Reading the interface between a minibinder and GreA

The starting design is an 87-residue helical minibinder that lays its second and third helices against GreA, a bacterial transcription elongation factor.

GreA target: MAGETFLSRQGYEKLREDLARLKERRGELSGEIGEAREKGDLKENAEYHAAKEEQAKVQRRINEMEEKLRFAQIIDESNVQSGEIRIGATAHLKDVKSGEDIEYTLVDAAEADFSKGRISVQSPVAQALLGHKEGEQVTIKLASGPLLYHVKKVTRSLS

Starting binder: SEELEREIARLKEEAKRLLEELKGRPGVEPEVARQAYHYYLVVIDAPPEVAKENLKKYIAYLKDEIEDAEFEERRRRRRRRRRRRRR

In silico complex, binder last:
């Protein structure tokens, strides 16, 4: 539950690629730092200090992405069979408090398009909906307060 | 990076301002305003690696809806002026 992240296969591979690029950049910065150290006066070397600061930022980003990959669960769009909300499905929802009907199609972040009702699977709302089935009620804790949806129907939206 | 975090914060502020503008426009259907609010809930807490792009897409969506509302408002004003000027 806590710490889990649901990704498509494409989303997982992209995250892995981005991580590899960050690790390559970390190596480049390590080389720059080593060269600056060999040249001597480190206290007055702005390039050395900038490289160290950037390396710390890159390392923090690497740690975040590795944690996300560590808890990632890959969801295959072709397996939407039991009225379960997965990537590629359209969730037909009712906002329990207002009675409003809401439709979301869950897609990878690159495919998000609000004019077509397509929301990123990485959003907290989408993450909370993944795995739920028709007839279930889902509570999503947001900074603005709890959001309560009833899952009316799940359909296959994308080919 | 700190630049990315600052940009995300700026985009969140812009999204909030545009949503409130949309909700207050007479040319906006109530259903459109409610739908935009639900999309806001989707984007506001997105993780950093996708937050910038999602917020940009949402802001573009809001600007399009505001533009549509402005067009409808101008159309209504032109209709009222023509009715008052009929011979």

The binder's second helix lies along GreA's strands, from Glu100 to a hydrophobic patch around Tyr104, Ile119 and Val125. Its third helix meets the stretch from Ala109 to Ser115, and the loop between the two reaches GreA's Lys68. All structures and binding outcomes here are computed, so experiments might tell a different story. Each trial makes one mutation in the running best, which begins as the starting design.

What should we expect from V42L? Binding is likely to be greatly impaired. The binder's Val42, in the second helix, packs against GreA's Tyr104, Ile119 and Val125. With leucine there, no reliable bound arrangement emerges. The patch may have too little room for an extra carbon, though there are no new contacts to confirm that. Valine stays.

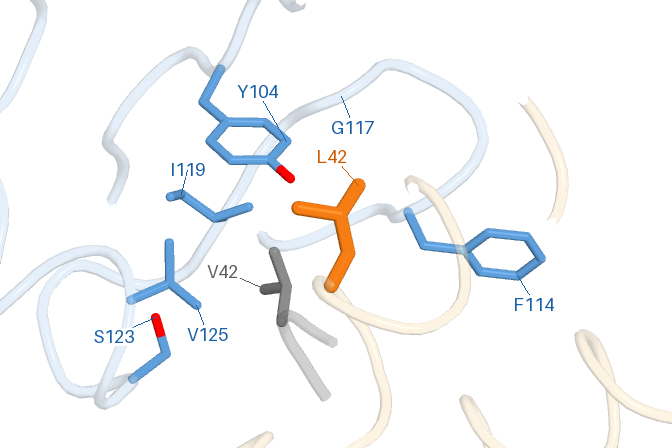
V42L beside GreA's Tyr104, Ile119 and Val125, with the old side chain in gray, the new one in orange and target residues in blue. Here and below, any dashes link polar atoms that lie close in one sampled model; some don't hold up in repeat predictions, and the text doesn't count them.

Does H38R make binding tighter, looser or the same? Tighter, by prediction. His38, also in the second helix, packs against GreA's Asp95, Ile102 and Tyr149 and has hydrogen bonds to Glu100, Tyr149 and, through backbone, Tyr104. Arginine keeps only the Ile102 packing and forms a salt bridge with Glu100. A dependable positive charge seems to suit this acidic spot better than histidine's wider network. H38R joins the running best.

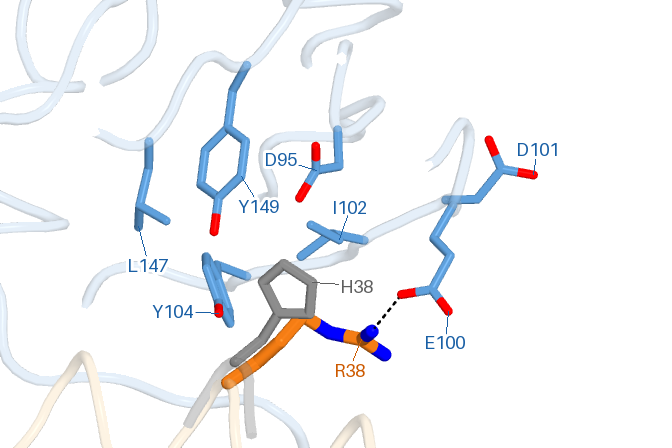
H38R with GreA's Asp95, Glu100, Ile102 and Tyr149.

Does N54Q improve on the running best? Yes, predicted binding improves. In the third helix, Asn54 only grazes GreA's Ala109, Ala112, Phe114 and Ser120. Glutamine carries the same amide one carbon farther out, which appears to be what lets it hydrogen bond to the backbone of Ala109. N54Q is carried forward alongside H38R.

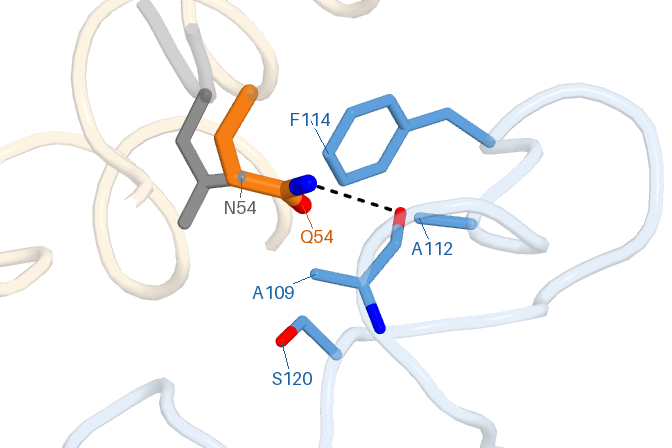
N54Q among GreA's Ala109, Ala112, Phe114 and Ser120.

Should we worry about E49S? No, it seems to leave modelled binding alone. Glu49, in the binder's loop, touches GreA's Leu15 and forms a salt bridge with Lys68. Serine gives up both and merely brushes Gln122. Perhaps water competes well for these charges, leaving the bridge worth little. With nothing gained, glutamate stays.

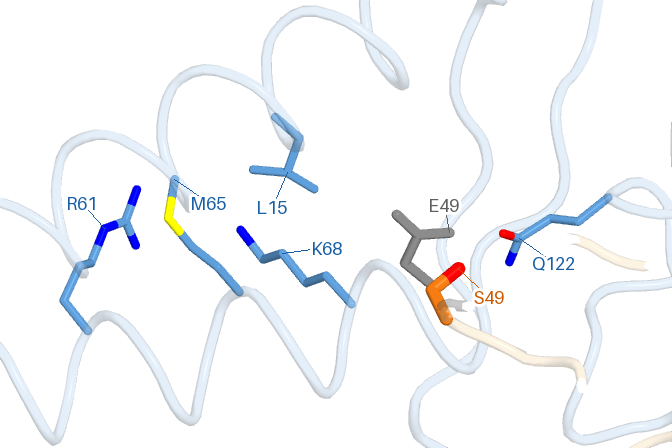
E49S with GreA's Leu15, Lys68 and Gln122.

How is P47R expected to fare? Far worse than the running best. The loop residue Pro47 rests on GreA's Gln122. Arginine touches both Gln122 and Ala109, but the binder's Val50 loses Gln122, Gln54 loses its bond to Ala109, and Glu49 loses its salt bridge. Proline's ring restricts the backbone, so it may hold these neighbors in position. Proline is kept.

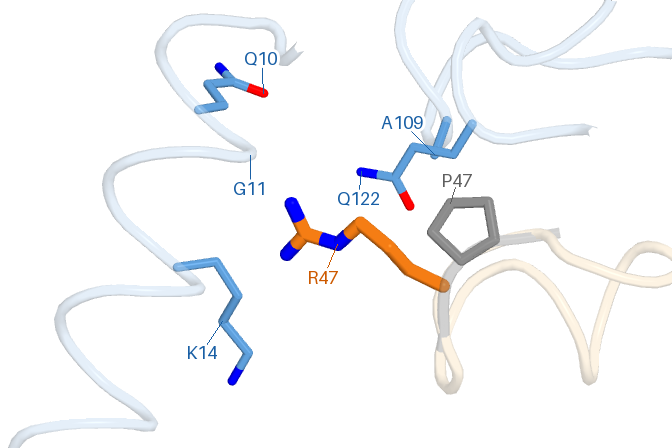
P47R near GreA's Ala109 and Gln122, with the old binder laid onto the new pose.

What is the verdict on D45E? Predicted binding is about the same. Asp45, in the loop, hardly reaches GreA's Pro124 and Ala143. The longer glutamate packs against Leu142 and Ala143 and hydrogen bonds to the Ala143 backbone. The cost of pinning down a flexible, charged side chain may cancel the benefit. The mutation is not adopted.

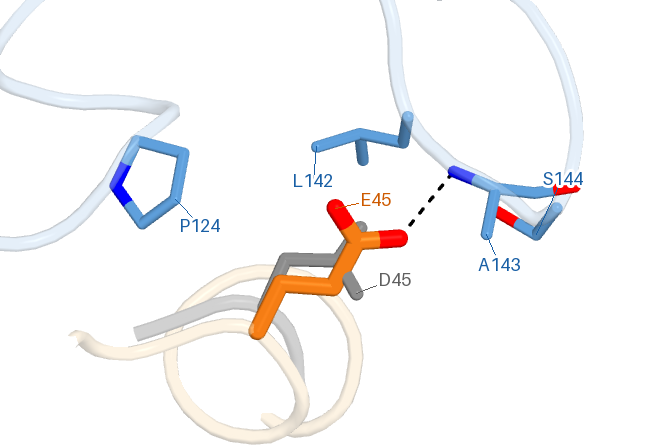
D45E beside GreA's Pro124, Leu142 and Ala143.

Is the Y39F version a better binder? No, it is computed to be on a par. Tyr39, in the second helix, packs against GreA's Tyr104 and Phe114 and hydrogen bonds to the Phe114 backbone. Phenylalanine loses that bond but keeps the packing and extends it to Gly117 and Ile119, while the binder's Asp45 gains a bond to the Ala143 backbone. The hydroxyl looks dispensable as long as the ring is there. Tyrosine remains.

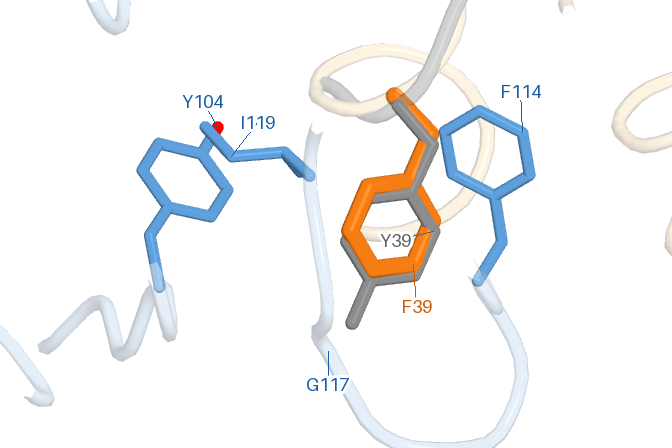
Y39F among GreA's Tyr104, Phe114, Gly117 and Ile119.

Is K23E a cause for concern? Yes, binding is predicted to worsen sharply. Position 23 is in the first helix, and neither lysine nor glutamate makes lasting contact with the target. The binder's Glu49 loses its salt bridge, but E49S shed that harmlessly, so the contacts do not explain the result. Reversing the charge might disturb the binder's own fold. Lysine stays.

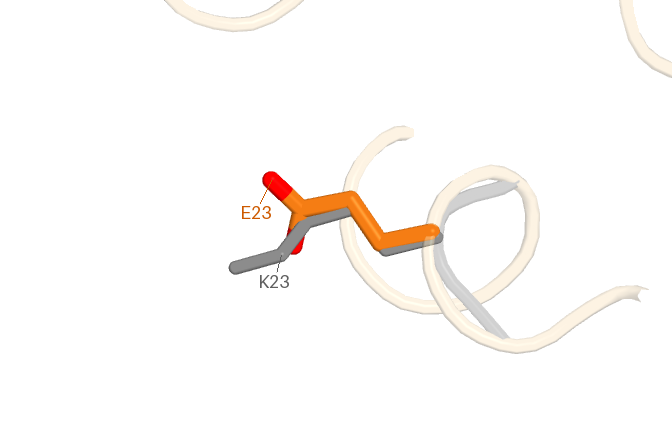
K23E, with the old binder laid onto the new pose and no target residue close enough to draw.

What is the outlook for Q54L? Binding is likely comparable to the running best. Leucine cannot make glutamine's hydrogen bond to GreA's Ala109, and instead packs against Ala109 and Ser120. Nonpolar contact can apparently stand in for the bond at this third-helix position. Glutamine is retained.

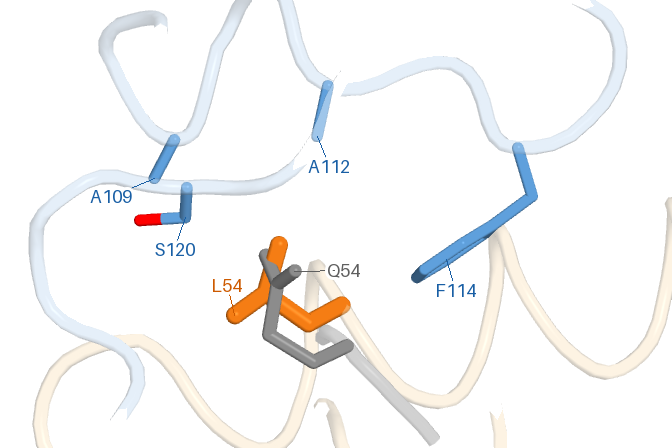
Q54L with GreA's Ala109 and Ser120.

Is binding tighter, looser or unchanged with Q54S? The prediction is looser. Serine loses the bond to GreA's Ala109 and only skims Phe114. The binder's Pro47 and Val50 also come away from Gln122 and Ala109 respectively, although Asp45 gains a bond to the Ala143 backbone. Taken with asparagine and leucine, this suggests that position 54 needs firm contact with Ala109, whether polar or nonpolar. Glutamine stays.

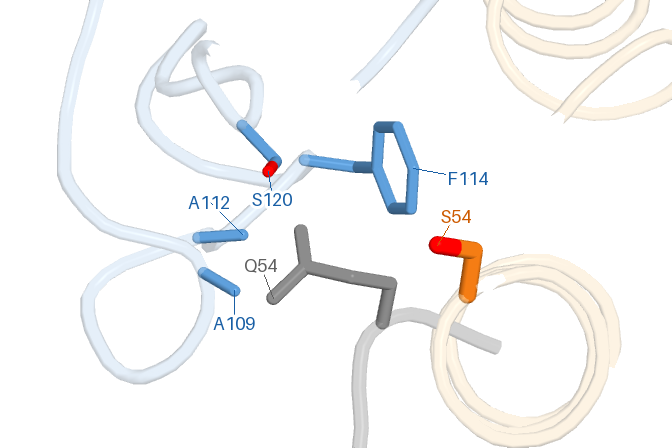
Q54S near GreA's Ala109 and Phe114.

Does Y61N strengthen binding? No, modelled binding declines steeply. The binder's Tyr61, in the third helix, lies against GreA's Phe114 and Ser115, and asparagine keeps only Phe114. The binder's Gln54 and Lys57 both lose their bonds to Ala109, and Val50 leaves Gln122. New contacts from Gln54 to Ser120 and from Asp45 to Pro124 do not make up for it. The broad ring probably helps seat the whole helix, and it is kept.

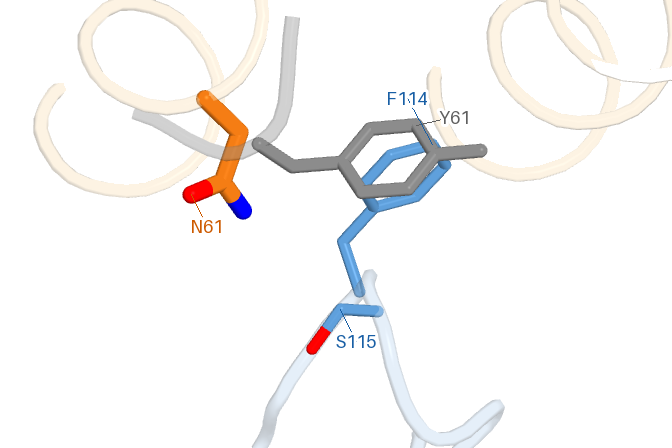
Y61N against GreA's Phe114 and Ser115.

Should we worry about R76Q? No, computed binding is about the same. Position 76 lies far along the third helix, where neither residue keeps in touch with GreA. That likely explains why losing the charge matters so little. The running best stands.

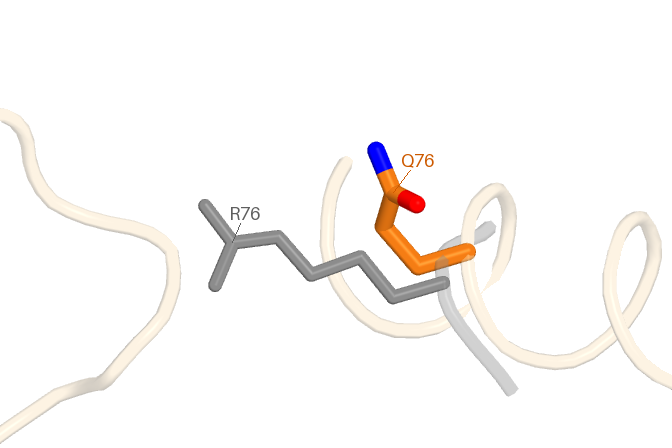
R76Q, with no target residue near enough to draw.

What should we expect from P47T? Binding is likely to be badly impaired. Threonine keeps proline's packing on GreA's Gln122 and adds a hydrogen bond to it, but the binder shifts. Its Tyr39 loses the Tyr104 packing and the Phe114 bond, and its Val42 leaves Val125. In exchange, Tyr37, Tyr39 and Asp45 pick up GreA's Ser144, Ser115 and Pro124 respectively. Both replacements keep the Gln122 contact yet disturb others, which points to loop shape as proline's contribution. Pro47 remains.

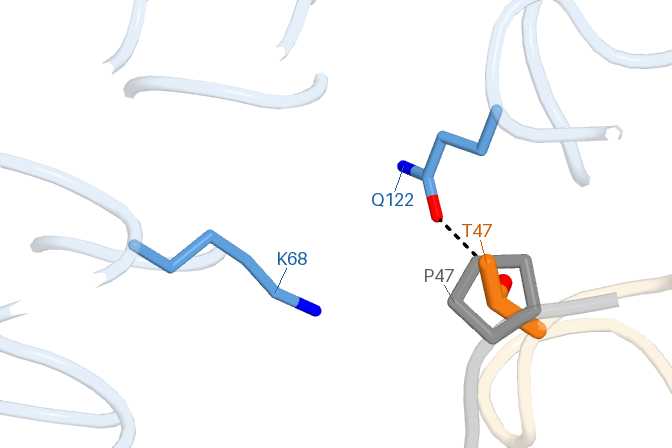
P47T with GreA's Lys68 and Gln122.

What is the verdict on R77A? Much the same predicted binding. Like its neighbor in the third helix, Arg77 has no stable contact with GreA, and neither does alanine. This part of the binder seems tolerant, but the mutation offers no gain and is not kept.

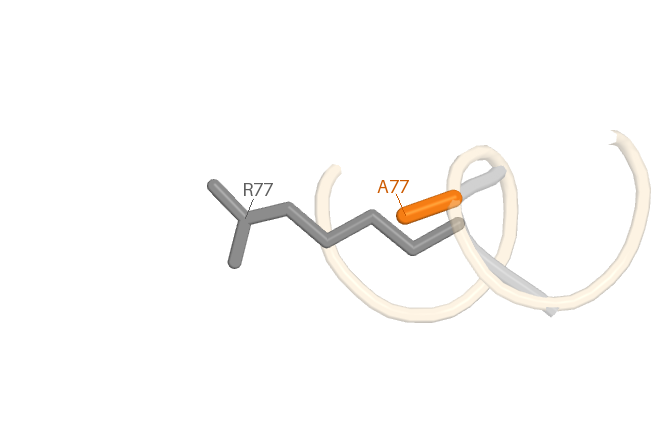
R77A, with no target residue within drawing range.

Does V43Y improve binding? No, predicted binding falls a long way. Val43, in the second helix, packs against GreA's Phe114. Tyrosine adds Ile119, Ser123 and a hydrogen bond to the Ser120 backbone. The binder's Tyr39 and Asp45 gain bonds too, but its loop contacts are rearranged: Pro47 trades Gln122 for Pro124, Val50 leaves Ala109 and Glu49 loses Lys68. The large ring plausibly fits only by displacing its surroundings. Valine stays.

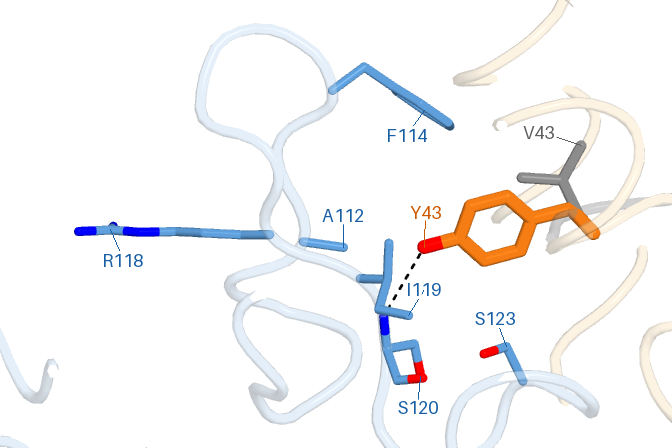
V43Y among GreA's Phe114, Ile119, Ser120 and Ser123.

Is Y61R a cause for concern? Yes, binding is predicted to be far weaker. Arginine still touches GreA's Phe114 but loses Ser115, and the binder changes position. Its Val43 leaves Phe114, while its Tyr39 gives up the Tyr104 packing and the Phe114 bond for a bond to the Arg118 backbone. Neither a short polar side chain nor a long charged one seems able to replace the flat ring, so tyrosine is kept.

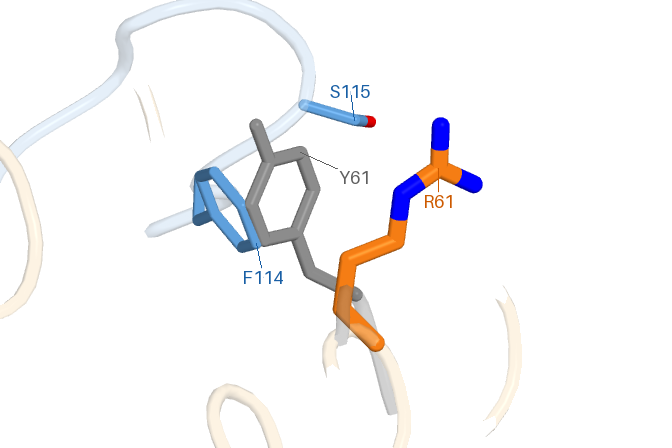
Y61R beside GreA's Phe114 and Ser115.

The best design overall carries H38R and N54Q. It has a confidently modelled interface and is predicted to bind far better than the starting design.

Final binder: SEELEREIARLKEEAKRLLEELKGRPGVEPEVARQAYRYYLVVIDAPPEVAKEQLKKYIAYLKDEIEDAEFEERRRRRRRRRRRRRR

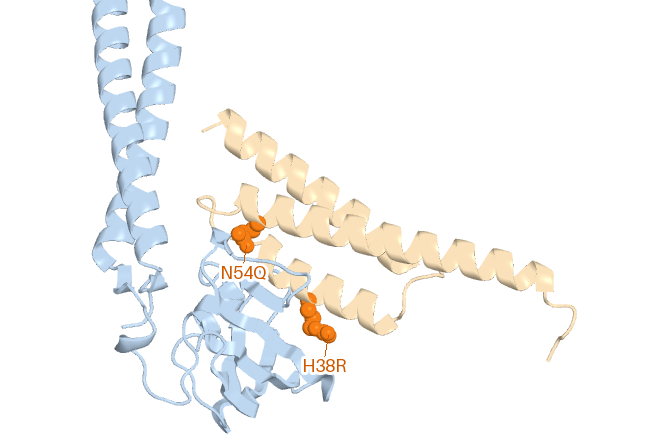
The final complex, with GreA in pale blue, the binder in pale orange and the side chains changed by H38R and N54Q as orange spheres.

The predictions favor a binder that surrounds GreA's Phe114 and covers the hydrophobic patch beside it. That means compact valines at binder positions 42 and 43, tyrosine at 61, and an aromatic ring at 39, with or without the hydroxyl. Around this center they favor arginine at 38 facing GreA's Glu100, glutamine or leucine at 54 against Ala109, and proline at 47 in the loop. The binder's Arg34, Leu41, Lys57 and Tyr58 also hold contacts from start to finish, though no trial tests them.

The mutations tried at binder positions 45, 49, 76 and 77 make little predicted difference. The things to avoid are extra bulk at 42 or 43, a small side chain at 54, loss of the ring at 61 or the proline at 47, and a charge reversal at 23. On this target, new contacts appear to be of little use when they dislodge the ones already in place.